# Side-chain chemistry at a nanobody interface with a phage protein

The site on this phage protein posed a mixed chemical problem. A loop presented neighbouring phenylalanines, whose rings are best shielded from water, while the nearby helices carried lysines, arginine and glutamate among their hydrophobic residues. A binder had to cover the greasy surfaces without leaving charges buried and unpaired. Plausible as they may seem, all the structures and binding effects described here were computed, not measured.

Target sequence: MELKDFTEKEQEQINQGLSTAEISDKEAAKKILALVPEEWIKRIPFFVRGHATTKTVERVAKQYPELYAVAKQQGELPDKEREELRVIMTSIFEEKMNKHKIK

Starting nanobody: EVQLLESGGGEVQPGGSLRLSCAASGFTFDDYDMSWYRQAPGKQREWVSTIDILGLKDYAESVKGRFTISRDNAKNTLYLQMSSLRAEDTAVYYCAKGSDEPQGTPLAYVAYWGQGTLVTVKP

This is the structural model for those sequences.
């Protein structure tokens, strides 16, 4: 991952001494999914859970690339970005739980 | 080449316990969901339990409270601790590796099956 792959805001944070070492997409996904109550994740049938959660994180990465880039940094999510991601993820999961689970 | 080798099956009396093991090789064990399935004589193969890469555990209703799935990522081994066994638990038990690609069905999600280990609960 090169510095040019980040927004200007992310480049500024990196220059201010934030970690530039990236964790894997799988580890970043675990960090983001941890923001949702485990009970909500467990309501997804086991055989589609990985698919559903992966698709959800992929959409977050595409729709909110600055937030996703923060999740790819080592360490804990900063408070601001954690809350933003929590709201986004909660909204997505609430929408899914309100629909019938037909695949 | 992916290999899944189950062991620990055998004969047991009702109310007894067994621990199944599945030795895995040929893939990065930590990166995949792992499951147990079983097939009783004359029946279709049914899901028993899954432990995902987050460590979350799920169980079929018929085994909740009696079976415990676990994994040891350092040993590339999946376990199923079975307690309070019943005649209905008699089956061949299969270790299953999940897919690394998005899948839309339970069967498509199982990328590889083990050869199975027989558990017989005598009346």
């Amino acid at each position: 991952m090169e510095l040019k792959d980040f927004t200007e805001k992310e480049q500024e944070q990196i220059n201010q001494g934030l970690s530039t070492a990236e964790i894997s997409d799988k580890e970043a996904a675990k960090k983001i999914l941890a923001l949702v109550p485990e009970e909500w994740i467990k309501r997804i049938p086991f055989f589609v859970r990985g698919h559903a959660t992966t698709k959800t994180v992929e959409r977050v990465a595409k729709q909110y690339p600055e937030l996703y880039a923060v999740a790819k940094q080592q360490g804990e999510l900063p408070d601001k970005e954690r809350e933003e991601l929590r709201v986004i993820m909660t909204s997505i999961f609430e929408e899914k739980m309100n629909k019938h689970k037909i695949k | 080449e992916v290999q899944l080798l189950e062991s620990g099956g055998g004969e047991v009396q009702p109310g007894g316990s067994l621990r199944l093991s599945c030795a895995a090789s040929g893939f990065t064990f930590d990166d995949y969901d792992m499951s147990w399935y079983r097939q009783a004589p004359g029946k279709q193969r049914e899901w028993v339990s899954t432990i995902d890469i987050l460590g979350l555990k799920d169980y079929a209703e018929s085994v909740k409270g009696r079976f415990t799935i676990s994994r040891d990522n350092a040993k590339n081994t999946l376990y199923l601790q079975m307690s309070s066994l019943r005649a209905e638990d008699t089956a061949v038990y299969y270790c299953a590796k999940g897919s690394d690609e998005p899948q839309g069905t339970p069967l498509a999600y199982v990328a590889y099956w083990g050869q199975g280990t027989l558990v017989t609960v005598k009346p």

Residues are numbered sequentially along each chain, not by an antibody convention. In the starting model, the binder's framework residue W47 and CDR2 residue T50 lay against target F46. From CDR3, P106 and Y109 met target F47, and P102 met target H51. In CDR1, D31 rested on target K26. Elsewhere in CDR2, L54 and L56 leaned on the target's helices, K57 made a backbone hydrogen bond to target K42, and D52 and D58 formed salt bridges with target R49.

Each candidate was made from, and compared with, the best design up to that point, called the parent sequence.

Candidate 1. L54K replaced a CDR2 leucine that lay against target K30 and L33. Per the model, the mutation probably impaired recognition of the target, and it was dropped. No reliable pose emerged, so the lysine's contacts were unknown. A plausible reading was that it gave up hydrophobic contact with L33 while bringing a positive charge close to K30.

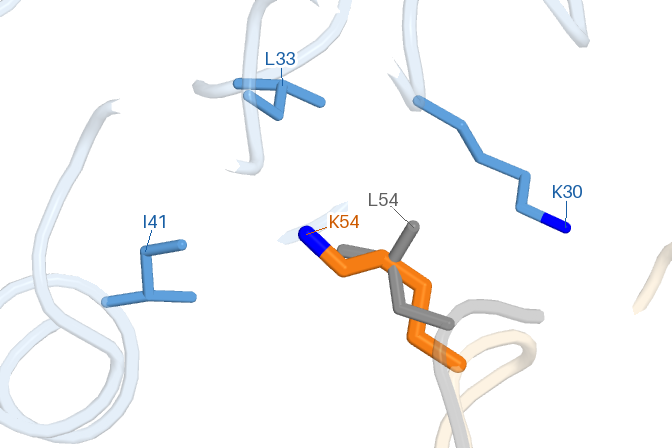
L54K beside target K30, L33 and I41, with the old side chain in gray, the new one in orange and target residues in blue. In every panel, a dashed line is a polar contact in that particular model; only those that persist from model to model count as bonds in the text.

Candidate 2. Y109L exchanged the CDR3 tyrosine resting on target F47 for leucine. Predicted binding after the mutation was much weaker, and the parent sequence stood. The model could not place this binder with confidence. Since leucine is also hydrophobic, the result suggested that the position needed the reach or flat face of the tyrosine ring.

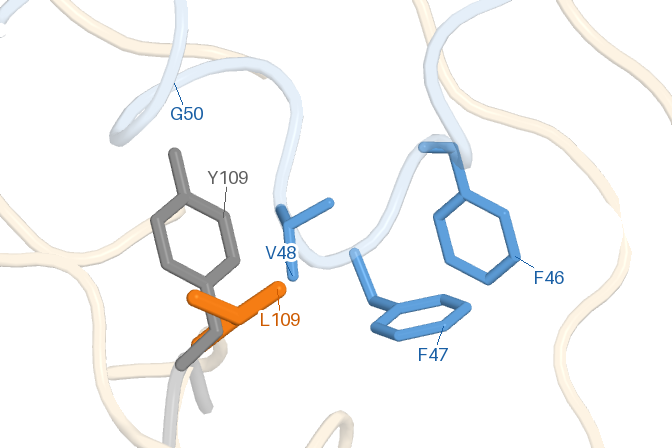
Y109L with target F46, F47, V48 and G50.

Candidate 3. Y109D put aspartate in place of the same tyrosine beside target F47. Edited this way, the binder was expected to bind less strongly, and the change was not kept. Its bound position was uncertain. A short, charged side chain probably made a poor partner for a phenyl ring, although no contacts were available to explain why it cost less than leucine.

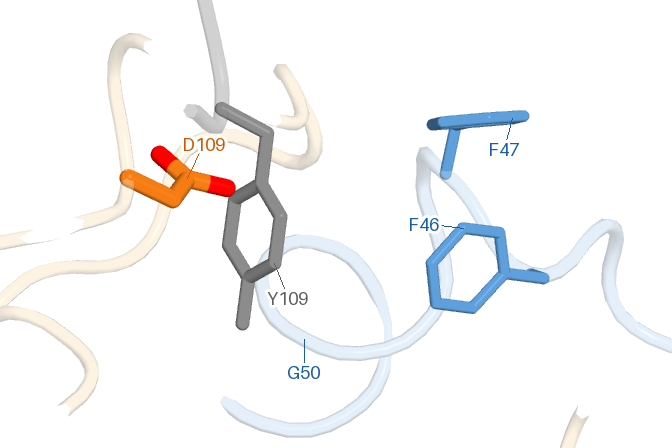
Y109D with target F46, F47 and G50.

Candidate 4. P106Y changed another CDR3 neighbour of target F47, this time from proline to tyrosine. The variant was modelled as binding less tightly than the parent sequence and was set aside. It gave no trustworthy complex. Proline restricts the backbone and offers a compact nonpolar surface, and a large aromatic residue may have disturbed both the loop's shape and its fit.

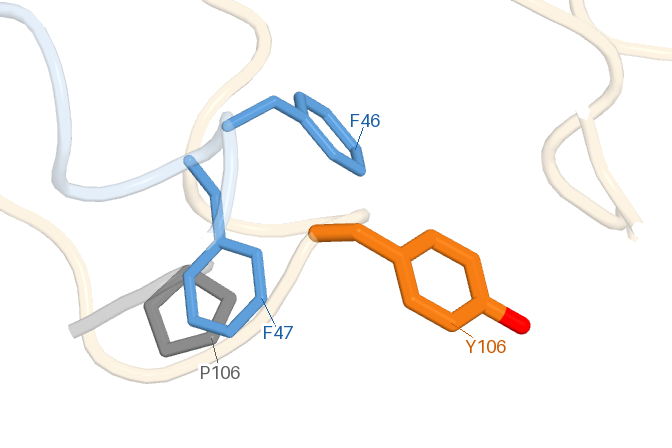
P106Y next to target F46 and F47.

Candidate 5. L56K introduced lysine where a CDR2 leucine nestled among target E38, I41 and K42. Interaction with the target was predicted to be disfavoured, so the leucine stayed. The variant's placement was unresolved. Lysine could in principle have paired with E38, but poorer packing on I41 and repulsion from K42 may have mattered more.

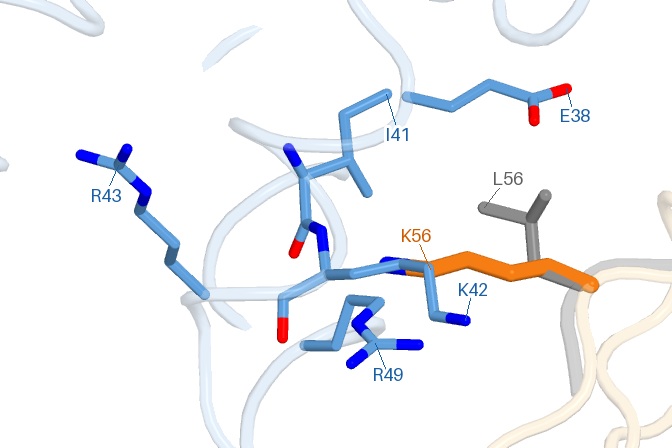
L56K, with the variant laid onto the earlier design's pose, among target E38, I41, K42, R43 and R49.

Candidate 6. E101T removed the charge from a CDR3 position that had no consistent contact with the target. Against the parent sequence, it likely won on computed binding, and it became the new parent. T101 made no steady contact either, but binder D31 gained a salt bridge with target K26. The benefit therefore seemed indirect, perhaps arising from a shift in loop conformation or local electrostatics.

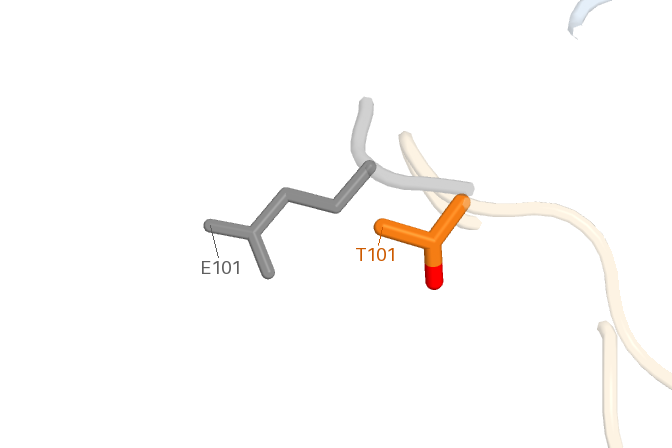
E101T, with the old binder laid onto the new pose and no target residue near enough to draw.

Candidate 7. T50F, I53E and Q103V came together. In the parent sequence, CDR2 residues T50 and I53 touched target F46 and K30 respectively, and Q103 in CDR3 shared a backbone-to-backbone hydrogen bond with target F47. The model indicated that the combination probably impaired recognition severely, and it was discarded. No dependable pose was obtained. Crowding at position 50, a new charge at 53 or a distorted backbone at 103 could each have contributed.

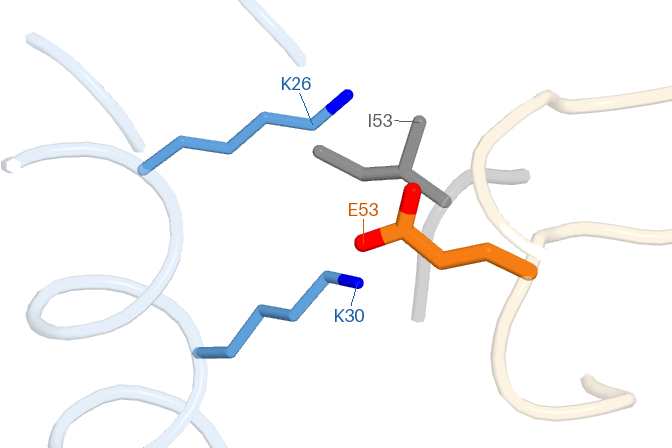
I53E near target K26 and K30.

Candidate 8. T105S took a methyl group from a CDR3 threonine that only grazed target F47. Predicted binding afterwards was about the same, and the parent sequence was retained. Serine brushed F47 just as lightly, suggesting that the methyl group had contributed little.

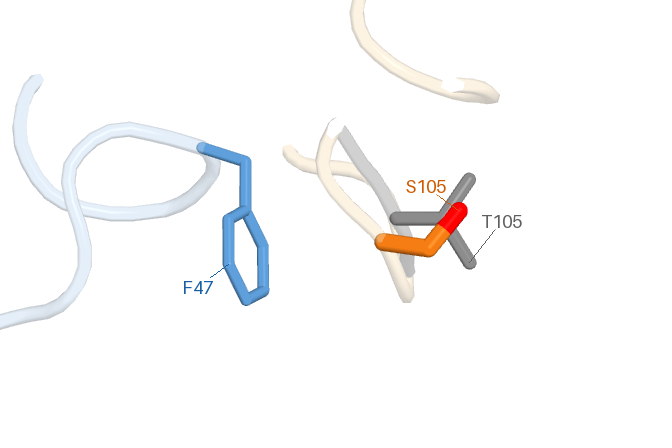
T105S beside target F47.

Candidate 9. T105F placed phenylalanine at that same position on the fringe of target F47. With this mutation, the binder was expected to bind far less strongly, and it went no further. The model settled on no convincing arrangement. Although aromatic rings can pack well together, this position may have lacked room for one, or the ring may have reshaped CDR3.

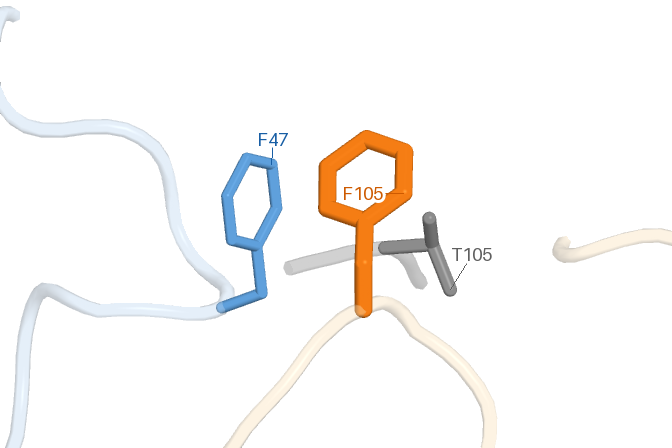
T105F beside target F47.

Candidate 10. I53T swapped the CDR2 isoleucine lying against target K30 for threonine. This variant was predicted to bind more tightly than the parent sequence and took its place. Binder T53 made only glancing contact with K30, so added packing at this position did not explain the gain. A smaller, neutral polar residue may have sat more comfortably beside the lysine while preserving isoleucine's branching near the backbone.

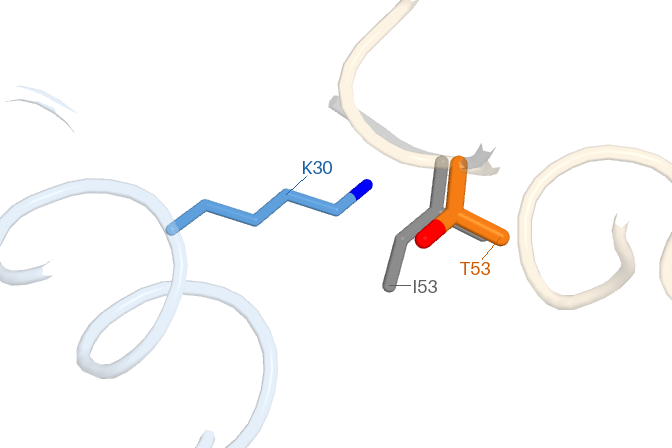
I53T next to target K30.

Candidate 11. K57I in CDR2 was combined with Q103R and T105D in CDR3. K57 and Q103 had made backbone hydrogen bonds to target K42 and F47 respectively, while T105 skimmed F47. The modelled interaction was disfavoured, and none of the mutations was kept. I57 preserved its backbone bond, but R103 merely brushed target F47 and V48, and D105 remained peripheral. Binder L54 also lost a contact that the parent had made with target I41. Losing the bond to F47 was a plausible cause, though no mutation was tested alone.

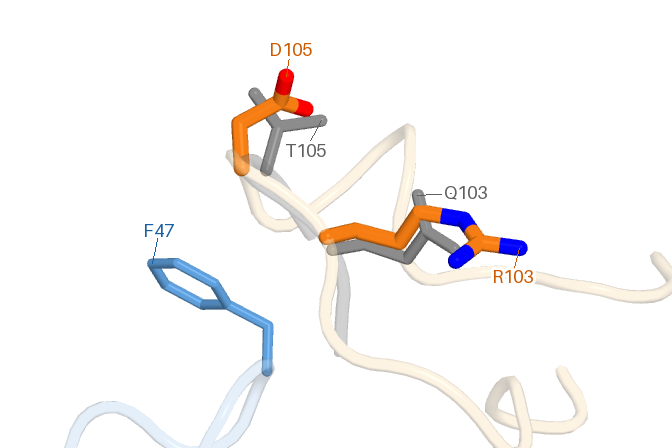
Q103R and T105D around target F47.

Candidate 12. D52Q substituted a neutral amide for a CDR2 aspartate that formed a salt bridge with target R49. Compared with the parent sequence, it likely lost on predicted binding, so aspartate remained. Q52 still touched R49 and hydrogen-bonded to it, but the charge pairing was gone, as was the contact between binder L54 and target I41. A neutral hydrogen bond apparently could not stand in for the carboxylate.

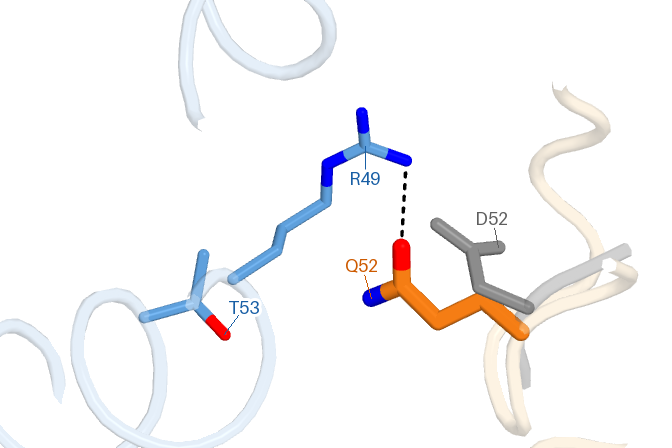
D52Q with the target's R49 and T53.

Candidate 13. Y109V shortened the CDR3 tyrosine, which by now lay against both F46 and F47 of the target. According to the model, recognition was probably greatly impaired, and the parent sequence was unchanged. The bound geometry could not be established. With leucine, aspartate and valine all faring poorly, the simplest inference was that none could cover the target's rings as tyrosine did.

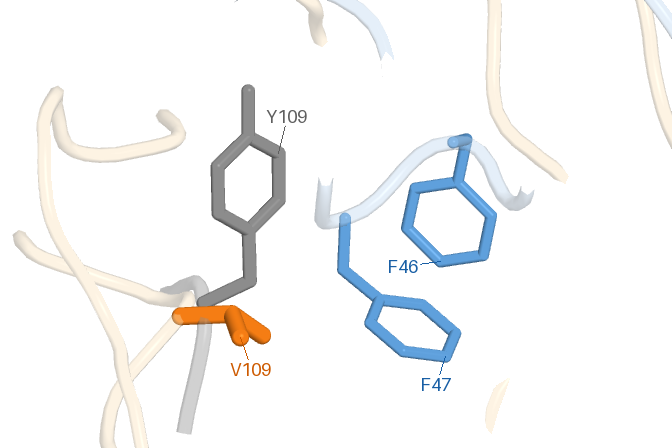
Y109V, with the variant laid onto the earlier design's pose, beside target F46 and F47.

Candidate 14. Y32S in CDR1 accompanied G104P and T105S in CDR3. Y32 had no lasting target contact, and G104 and T105 lay just within reach of target F47. Computed binding after these mutations was stronger, and all three passed into the parent sequence. S32 still lacked a steady contact, and P104 and S105 only grazed F47, so their contacts did not explain the gain. Proline may have stiffened the loop in a useful shape. T105S had been neutral alone, but the effects of G104P and Y32S could not be separated.

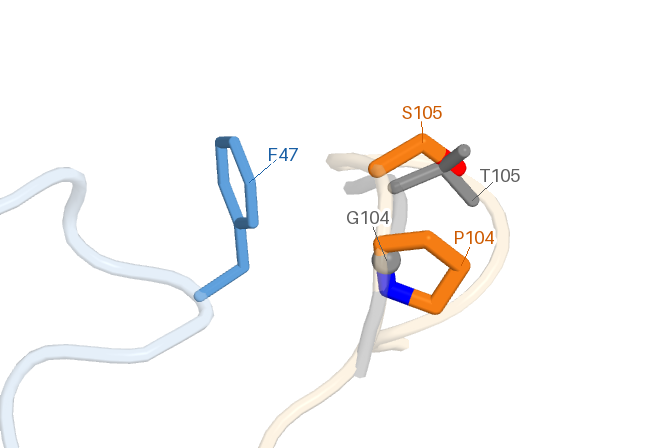
G104P and T105S alongside target F47.

Candidate 15. S105W put tryptophan where the newly adopted serine lightly touched target F47. So altered, the binder was expected to hold the target less strongly, and serine was kept. For all its size, W105 still made only marginal contact with F47. Together with the phenylalanine result, this suggested that bulk here burdened the loop without burying useful surface.

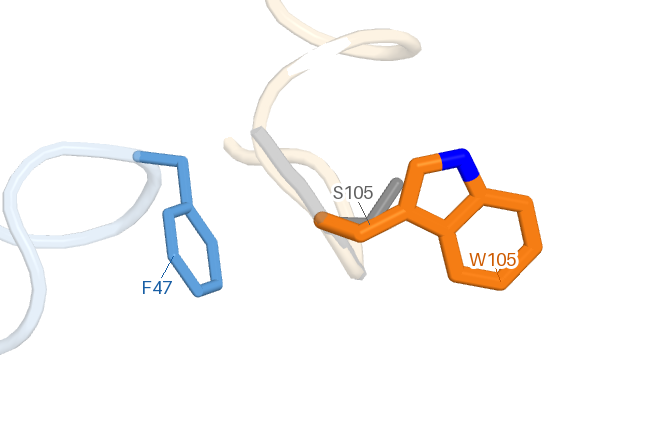
S105W beside target F47.

Candidate 16. D33R, T50I and P106A altered CDR1, CDR2 and CDR3 respectively. D33 had skimmed target F46, T50 had rested on it, and P106 had met both F46 and F47. The variant was modelled as binding less tightly than the parent sequence and was not adopted. R33 reached target G50 and I50 stayed on F46, while A106 kept F46 but lost F47. Binder D58 gained contact with target K42, but binder D52 lost its salt bridge to target R49. The losses apparently outweighed the gains, though no single mutation could be blamed.

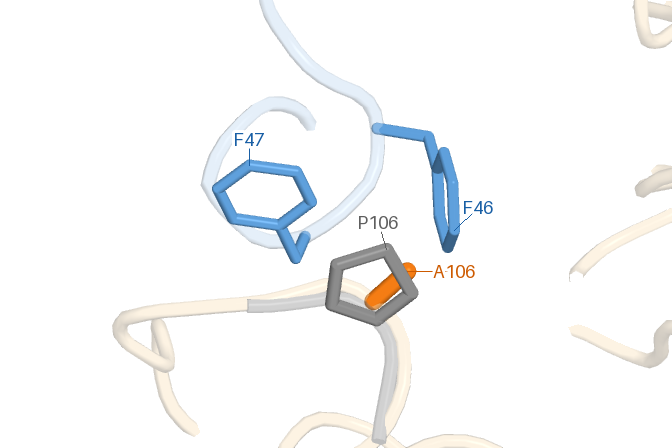
P106A with target F46 and F47.

Candidate 17. S32Y restored tyrosine at a CDR1 position without steady target contact, alongside Q103G and Y109N in CDR3. Q103 had hydrogen-bonded to the backbone of target F47, and Y109 had covered target F46 and F47. Under these mutations, interaction was predicted to be heavily disfavoured, and the parent sequence stood. No credible pose was found. Removing Y109 fitted the earlier losses at that position, but a more flexible glycine at 103 or the reversal at 32 could also have contributed.

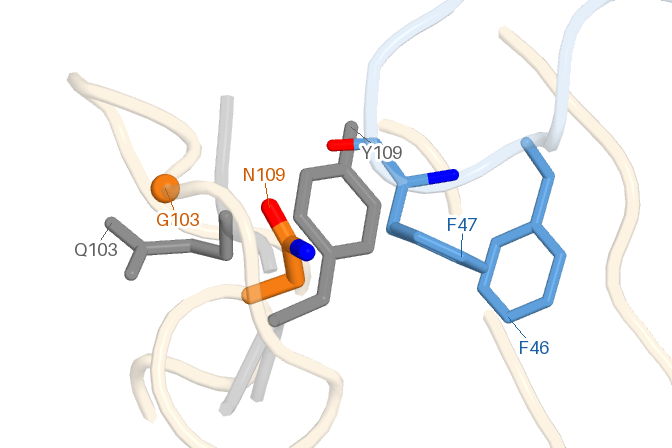
Y109N and Q103G, with the variant laid onto the earlier design's pose, near target F46 and F47.

Candidate 18. T53D placed a negative charge at the binder's CDR2 position that lightly touched target K30. Against the parent sequence, it likely lost by a wide margin on predicted binding, and threonine stayed. D53 formed a salt bridge with target K26, but neighbouring binder L54 lost contact with target L33. The new pairing may have drawn CDR2 away from its hydrophobic seat. The earlier combination containing I53E was also consistent with an acid being unwelcome here.

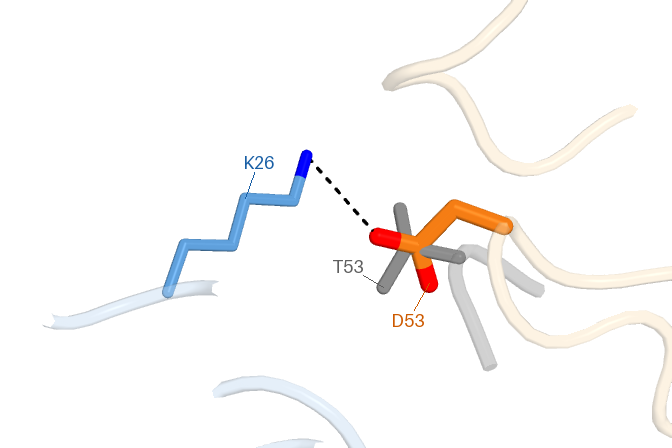
T53D with target K26.

Candidate 19. L54K was tried again in the current parent sequence, where the leucine still lay against target K30 and L33. Per the model, it probably impaired recognition severely, and it was rejected. This time the contacts could be read: K54 kept K30 but lost L33. Binder L56 gained contact with target R49, while binder D52 lost its salt bridge to that arginine. A charge at position 54 thus seemed to unsettle CDR2 beyond the mutated residue.

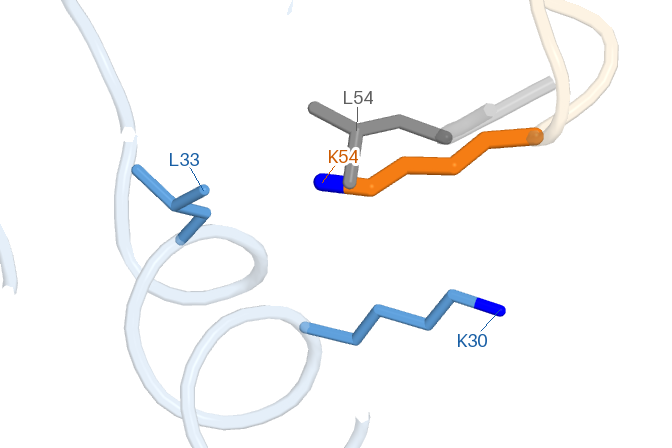
L54K with target K30 and L33.

The best design overall was candidate 14, which carried Y32S, I53T, E101T, G104P and T105S. Its predicted binding was far better than that of the starting nanobody, and its interface was modelled with moderate confidence.

Final sequence: EVQLLESGGGEVQPGGSLRLSCAASGFTFDDSDMSWYRQAPGKQREWVSTIDTLGLKDYAESVKGRFTISRDNAKNTLYLQMSSLRAEDTAVYYCAKGSDTPQPSPLAYVAYWGQGTLVTVKP

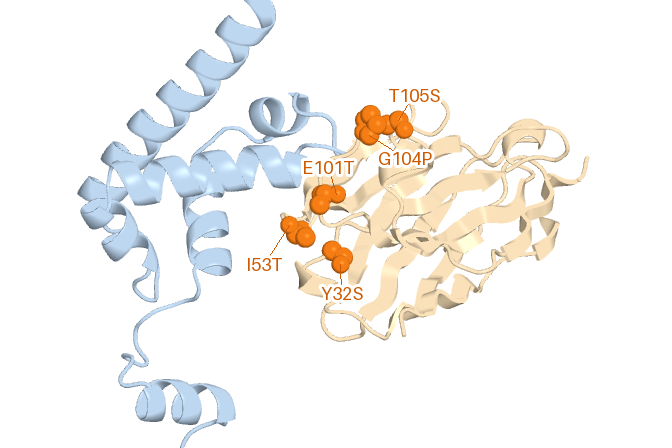
The whole final complex, with the target in pale blue, the binder in pale orange and the side chains that differ from the start as orange spheres.

Taken together, the predictions favoured a binder that surrounded the target's F46 and F47 with well-fitted side chains. Binder W47 and T50 met F46, while P106 and Y109 met both rings. The tyrosine at 109 outperformed every replacement tried, and the compact proline at 106 outperformed tyrosine. Binder P102 extended the interface to target V48 and H51, and the backbone of Q103 bonded to that of target F47. Binder W47 and P102 were never varied, so their roles rested on the modelled structure alone.

Along the helices, the predictions favoured leucines at binder positions 54 and 56, against target L33 and I41 and the neighbouring lysines. They also favoured aspartate at 52, which shared target R49 with binder D58. The salt bridge from binder D31 to target K26 and the backbone bond from binder K57 to target K42 completed this side. At the margins, small neutral polar residues fared best: threonine at binder position 53, and serine or threonine at 105. Away from the contacts, threonine was preferred to glutamate at 101.

The changes to avoid in the binder, by these predictions, were lysine at 54 or 56, an acid at 53, loss of the charge at 52, large rings at 105 or 106, and smaller non-aromatic residues at 109. Even on this lysine-rich surface, an added salt bridge did not pay when it came with a loss of hydrophobic packing.